# Redesigning a nanobody against a bacterial DUF433 protein

The starting design was a nanobody that sat against a helical patch of a bacterial DUF433 domain-containing protein, mainly through its third binding loop, CDR3. All structures and outcomes here were computed, so they are plausible predictions that no experiment has checked.

Target sequence: MSDNDLLSRISIDPNICFGKPCIRGHRIWVSLILDYLAGGTTIEEVLEAYPSIEREDVLACIAYGAEMVRDVFVELPLTKKKEASA

Starting nanobody: QVQLVESGGGLVQAGGSLRLSCAASGSISNIIRMGWYRQAPGKERELVAAILFFGSTDYADSVKGRFTISRDNAKNTVYLQMNSLKPEDTAVYYCNFIAEERIGGRLRLVSYWGKGTPVTVSS

The two are predicted to dock like this:
């Protein structure tokens, strides 16, 4: 399945989801789905909690994230092993 | 620690009724879904009924029209009214909540399970 087919499942509309990327037709933020996955939630767990969406909708959120960072650099914390309490 | 506590199971004759209850022992915020599952001996655990935050319900085909799921959001409690019980309904019934939680600074879905309450329907 190509990224273009998956990306068609994502909508950006100023009148829907406060203009943020959402799963088309579901008012569910792409960022919410990606946060769940990054936190260790499986795709199957997402689908159980949100039975109205499909596996391809979750994959579309991942594809959207990949597309957004394809040519963008984000500075990551290096050697930040030591914590400092204020 | 949040624990789910089930009650209302037991032995009942075919055609009878039972009402299962399940409550959390502590506070759970942002519950997305509450549900009941069952597992008969030698079978896989199956969904019986689920209720979403906004009240949408889903039922297994085998229980439609006989079972009713409901919830009391103020008490984080889910109920299963089981009518017209059949011997085929004999199983251990498990309560399940799916909630949004922030763990280690990350948002994730967390599933809570009860220990199960046995239901036996005799002919």
């Amino acid at each position: 399945m190509s990224d273009n087919d998956l990306l068609s499942r994502i909508s950006i509309d100023p009148n829907i989801c406060f203009g943020k990327p959402c799963i088309r037709g579901h008012r569910i933020w792409v960022s919410l789905i990606l946060d769940y996955l990054a936190g260790g939630t499986t795709i199957e767990e997402v689908l159980e909690a949100y039975p109205s969406i499909e596996r391809e909708d979750v994959l579309a959120c991942i594809a959207y994230g990949a597309e957004m960072v394809r040519d963008v650099f984000v500075e990551l914390p290096l050697t930040k092993k030591k914590e400092a309490s204020a | 620690q949040v624990q789910l506590v089930e009650s209302g199971g037991g032995l009942v004759q075919a055609g009878g009724s039972l009402r299962l209850s399940c409550a959390a022992s502590g506070s759970i915020s942002n519950i997305i879904r509450m549900g009941w599952y069952r597992q008969a001996p030698g079978k896989e655990r199956e969904l019986v009924a689920a209720i979403l935050f906004f009240g949408s319900t889903d039922y297994a085909d085998s229980v439609k029209g006989r079972f009713t799921i409901s919830r009391d959001n103020a008490k984080n409690t889910v109920y299963l009214q089981m009518n017209s019980l059949k011997p085929e309904d004999t199983a251990v019934y498990y309560c399940n909540f799916i909630a949004e939680e922030r763990i280690g600074g990350r948002l994730r879905l967390v599933s809570y399970w009860g220990k199960g309450t046995p239901v036996t329907v005799s002919s």

Numbering runs sequentially along each chain, without an antibody scheme. In CDR3, L109 lay against the target's Y36, T41, V46 and A49, and its backbone hydrogen-bonded to T41. The binder's E100 and L107 also met target Y36, while R106 and R108 lay over target G39, and I98 over target E48 and A49. From CDR1, I32 touched target A49 and R33 touched both E48 and A49. From CDR2, L52 reached target P51.

## Step 1: L52S/L107I/R108Y

In the binder, L52 had touched target P51, L107 had leaned on target Y36, and R108 had hydrogen-bonded to the backbone of target G39. The variant ranked lower than the start and was dropped. It could not be placed reliably on the target. Lost nonpolar contact or a lost hydrogen bond may have contributed, but no single replacement could be blamed.

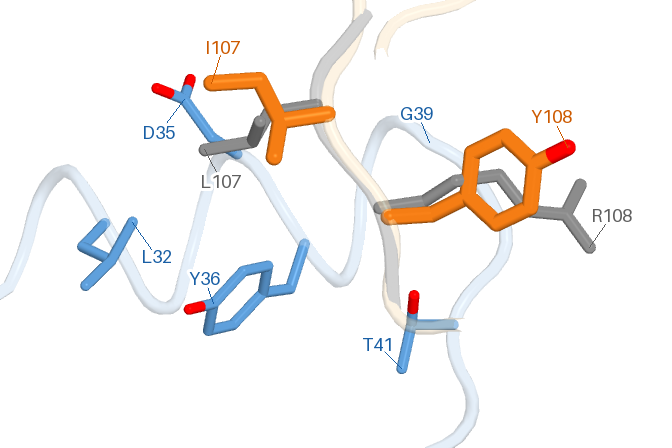
L107I and R108Y near target D35, Y36 and G39, with old side chains in gray, new ones in orange and target residues in blue. In every panel, a dashed line is a polar contact in that particular model; the text goes by what most predictions agree on, which may be fewer bonds.

## Step 2: N30R/F53Y

Neither N30 in CDR1 nor F53 in CDR2 had held a consistent contact with the target. This pair scored above the start and became the running best. The replacements added a positive charge and a hydroxyl group, but neither new residue settled against the target, so the contacts did not explain the gain.

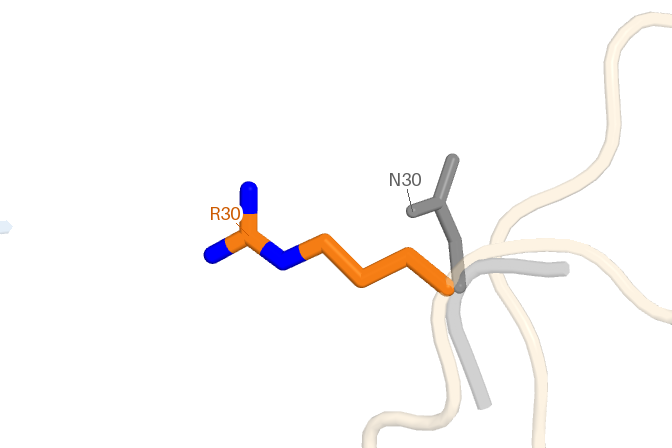
N30R, with no target residue near enough to draw.

## Step 3: I98L/L107Q/L109M

All three positions were nonpolar CDR3 contacts: I98 with target E48 and A49, L107 with Y36, and L109 with Y36, T41 and V46. The modelled interaction got much weaker, and the replacements were discarded. No dependable arrangement emerged. Reshaping two side chains while making another polar probably disturbed the loop's fit.

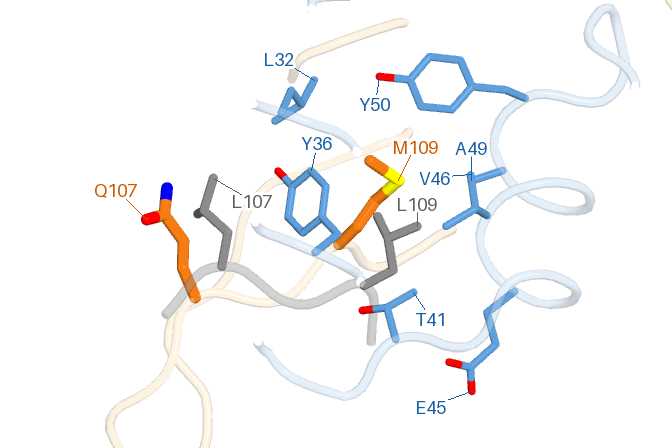
L109M and L107Q near target Y36, T41 and V46.

## Step 4: L107E

The binder's L107, which rested on target Y36, became a negatively charged glutamate. The design ranked far lower than the running best. E107 still touched Y36, a reminder that keeping a contact need not preserve its value. A carboxylate is costly to strip of water and probably suited the aromatic ring poorly. The target's nearby D35 may also have repelled it.

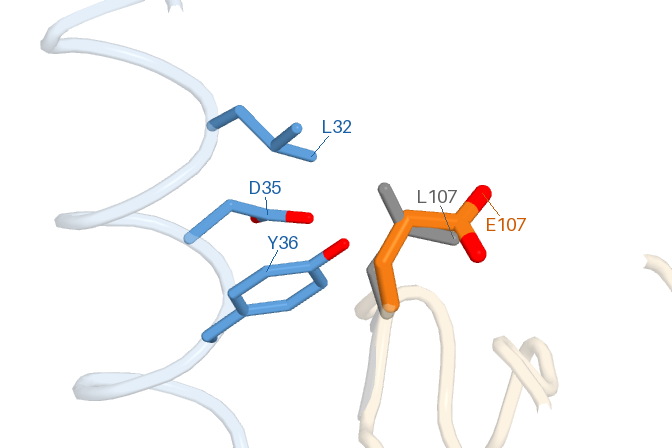
L107E beside target L32, D35 and Y36.

## Step 5: A99S/V110F

These CDR3 residues flanked interface positions but had no lasting target contacts themselves. Replacing them was predicted to be harmful, and the running best stood. Neither new side chain engaged the target. Elsewhere, binder R106 gained a salt bridge to target D35 and contact with A38, and binder R108 reached target G40, while the framework's Y37 lost a hydrogen bond to target E48. The loop may have shifted at a cost that the added contacts did not repay.

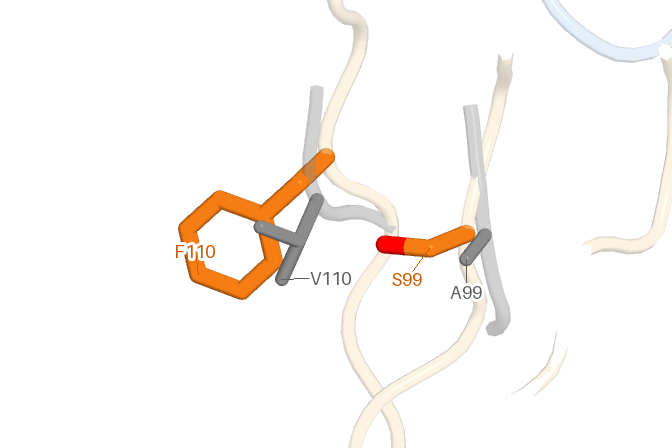
A99S and V110F, with no target residue within drawing range.

## Step 6: L109M

The binder's L109, nestled among target Y36, T41 and V46, became methionine. This one replacement scored far below the running best and left the nanobody's placement uncertain. Both side chains are nonpolar, so shape probably mattered: branched leucine may have filled the hollow better than longer, more flexible methionine. L109M alone could have accounted for the loss in step 3.

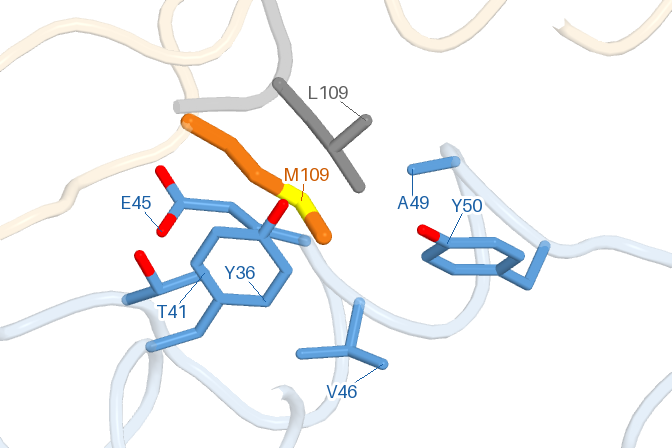
L109M among target Y36, T41, V46 and A49.

## Step 7: R106V/L109E

In CDR3, R106 had covered target G39, and L109 had occupied the hollow beside target Y36. The pair was predicted to be very harmful. No trustworthy complex resulted. Burying a charge in leucine's largely nonpolar surroundings was a likely cause, although the effect of R106V was not separated out.

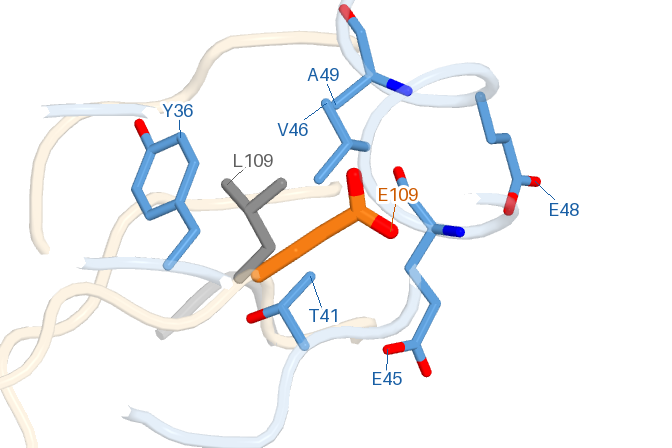
L109E, overlaid on the earlier design's pose, near target Y36, T41 and V46.

## Step 8: I32W/R108T

In the running best, I32 of CDR1 touched target Y50, and R108 of CDR3 only grazed target G39, G40 and T41. The variant ranked much lower. Its position on the target was unresolved. Tryptophan may have been too bulky beside Y50, or threonine may have altered the backbone next to the binder's L109.

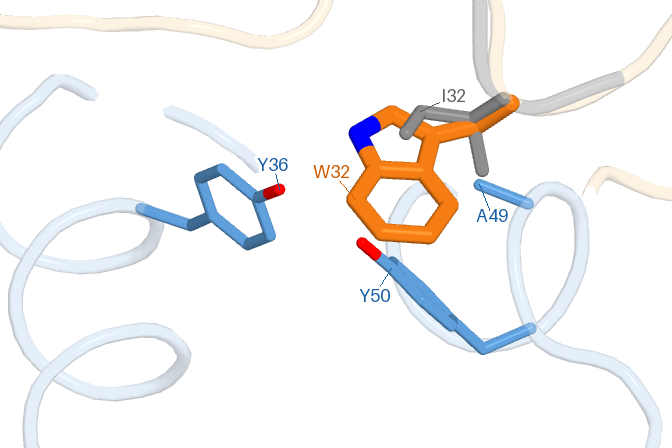
I32W, overlaid on the earlier design's pose, near target Y36, A49 and Y50.

## Step 9: R33K/E100W/L109Y

The binder's R33 had formed a salt bridge with target E48 and touched A49. Its E100 had hydrogen-bonded to target Y36, which L109 also contacted. With all three replaced, the modelled interaction became far weaker. There was no reliable structure to inspect, but two large rings could have crowded Y36, and lysine may not have reproduced arginine's reach.

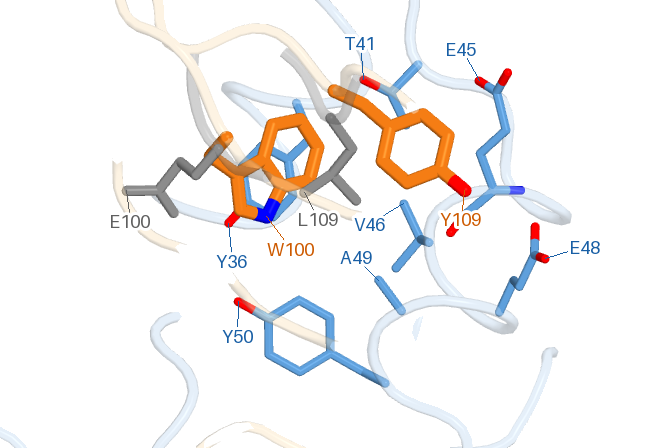
L109Y and E100W, overlaid on the earlier design's pose, near target Y36, T41, V46 and A49.

## Step 10: F54D

F54 in CDR2, which had no stable target partner, became aspartate. The design ranked higher, so F54D joined N30R/F53Y in the running best. D54 made no persistent contact either. Trading a possibly exposed nonpolar ring for a small charged group may have suited the loop, but the contacts offered no explanation.

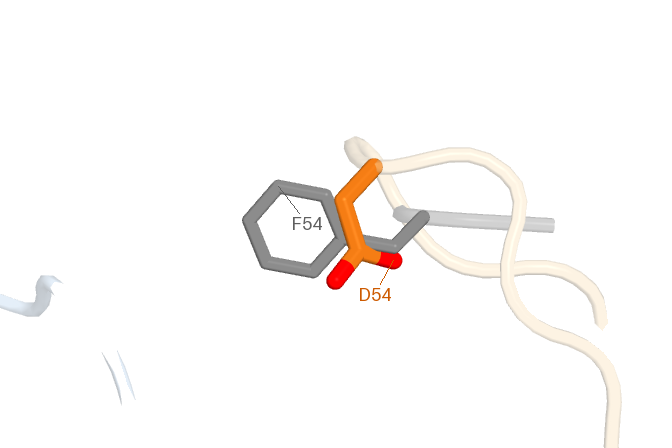
F54D, with no target residue close enough to show.

## Step 11: I98L

I98 in CDR3, lying against target E48 and A49, became its isomer leucine. The result scored well below the running best, by a large margin. L98 kept both contacts, but binder I32 lost target Y50 and binder L109 lost target V46. Moving one branch of a side chain apparently changed how the neighbouring parts of the interface sat.

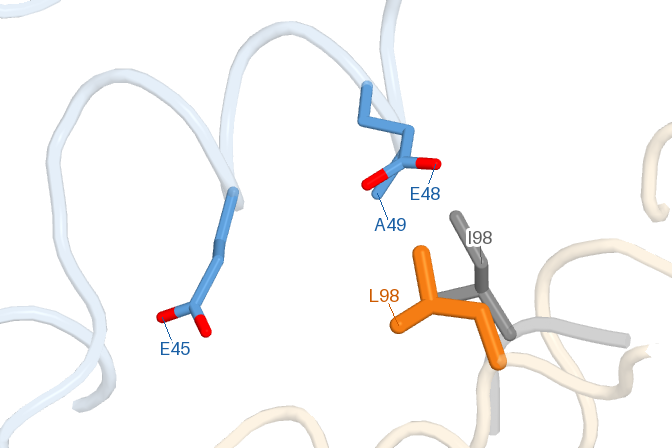
I98L beside target E45, E48 and A49.

## Step 12: E100W/R108L/L109F

In CDR3, E100 had hydrogen-bonded to target Y36, R108 had touched target G39, and L109 had filled the hollow by target V46. These replacements were predicted to be strongly harmful, and the complex was too uncertain to interpret. As in step 9, two aromatic groups may have overfilled the space around Y36, with glutamate's hydrogen bond also sacrificed.

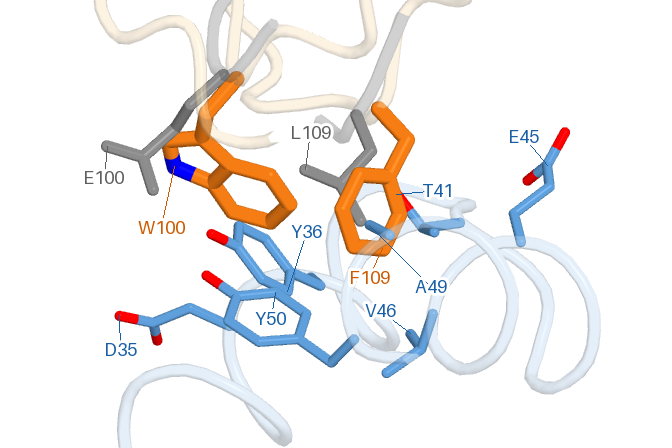
L109F and E100W, overlaid on the earlier design's pose, near target Y36, T41 and V46.

## Step 13: I98P

The binder's I98, still against target E48 and A49, became proline. The variant ranked about level with the running best and was not carried forward. P98 touched only A49. Binder R33 exchanged its close packing against target E48 for contact with P51, and binder L109 gained target A49. Since proline was tolerated and leucine was not, this position may have needed its bulk close to the backbone, where both isoleucine and proline carry it.

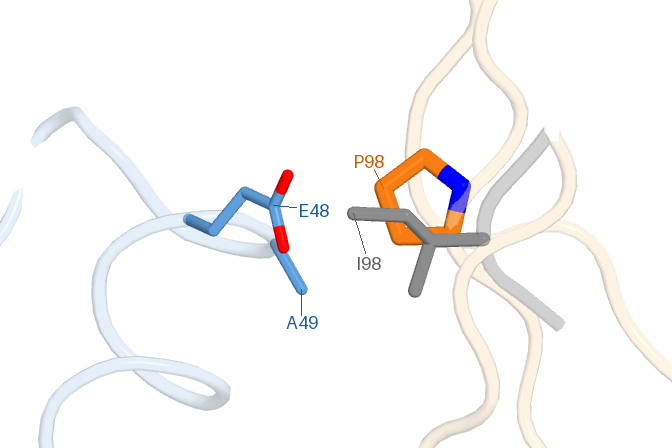
I98P beside target E48 and A49.

## Step 14: Y53W/L107Y

By now Y53 in CDR2 rested against target Y50, while L107 in CDR3 remained on target Y36. Enlarging both made the modelled interaction weaker. W53 and Y107 kept those partners, and Y107 added contact and a backbone hydrogen bond with target D35. Binder R106 also gained a salt bridge to D35. These additions did not explain the decline, though one or both larger rings may have fitted less comfortably.

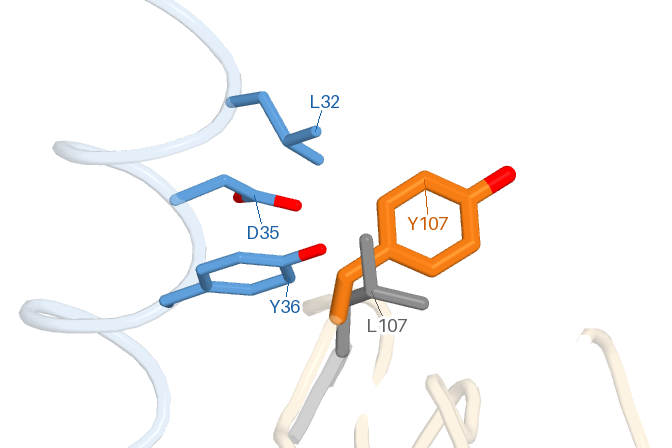
L107Y beside target L32, D35 and Y36.

## Step 15: E100L/R106Y/L109M

The binder's E100 and L109 had both met target Y36, and R106 had lain over target G39. The combination ranked far lower, with no well-defined placement. L109M had been very harmful alone in step 6, so this result said little about the other replacements, even though leucine could not supply E100's hydrogen bond.

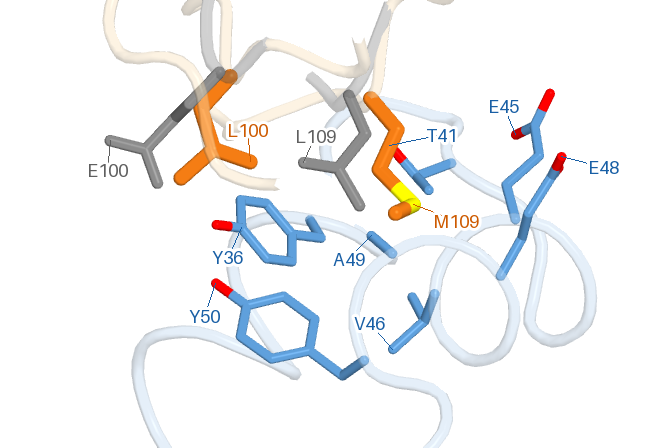
L109M and E100L, overlaid on the earlier design's pose, near target Y36, T41 and V46.

## Step 16: L52A/R102Y/R106L

L52 in CDR2 had touched target P51. In CDR3, R102 had no regular partner and R106 had covered target G39. The variant scored above the running best and took its place. A52 gave up the P51 contact, Y102 found no steady one, and L106 stayed on G39. Binder L107 gained target D35, while R33 no longer packed against target E48. Removing two positive charges may have helped CDR3 settle, but no replacement could be credited individually.

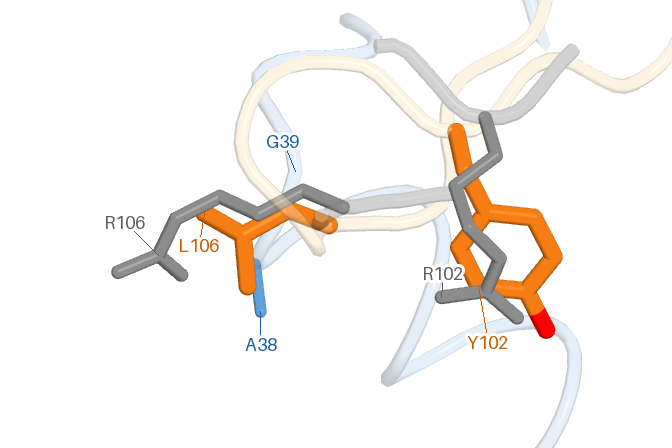
R106L and R102Y, shown with target A38 and G39.

## The final design

The overall best design came from step 16. It carried N30R/L52A/F53Y/F54D/R102Y/R106L, ranked far higher than the start, and had a confidently predicted interface.

Final sequence: QVQLVESGGGLVQAGGSLRLSCAASGSISRIIRMGWYRQAPGKERELVAAIAYDGSTDYADSVKGRFTISRDNAKNTVYLQMNSLKPEDTAVYYCNFIAEEYIGGLLRLVSYWGKGTPVTVSS

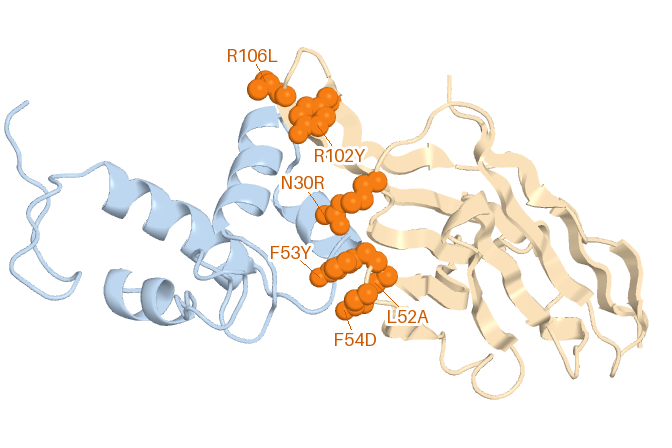
The final complex, with the target in pale blue, the binder in pale orange and side chains that differ from the start as orange spheres.

## What this target wants from a binder

The predictions favored a closely fitted CDR3 around the target's Y36, T41 and V46. Leucine was preferred at binder position 109, where even methionine was very harmful, and at 107, where glutamate was. At 98, facing target E48 and A49, isoleucine or proline fitted and leucine did not.

The favored design also kept E100 hydrogen-bonded to target Y36, R33 hydrogen-bonded to the backbone of target E48, I32 and Y53 against target Y50, and L106 and R108 over target G39. These positions changed only in groups, so their individual preferences remained less certain.

The predicted gains came from the margins of the interface, including aspartate at binder position 54. The predictions therefore favored preserving the core and varying its edges, while avoiding negative charge or large rings at its leucines. Extra contacts alone were a poor guide, since both variants that gained a salt bridge to target D35 ranked lower.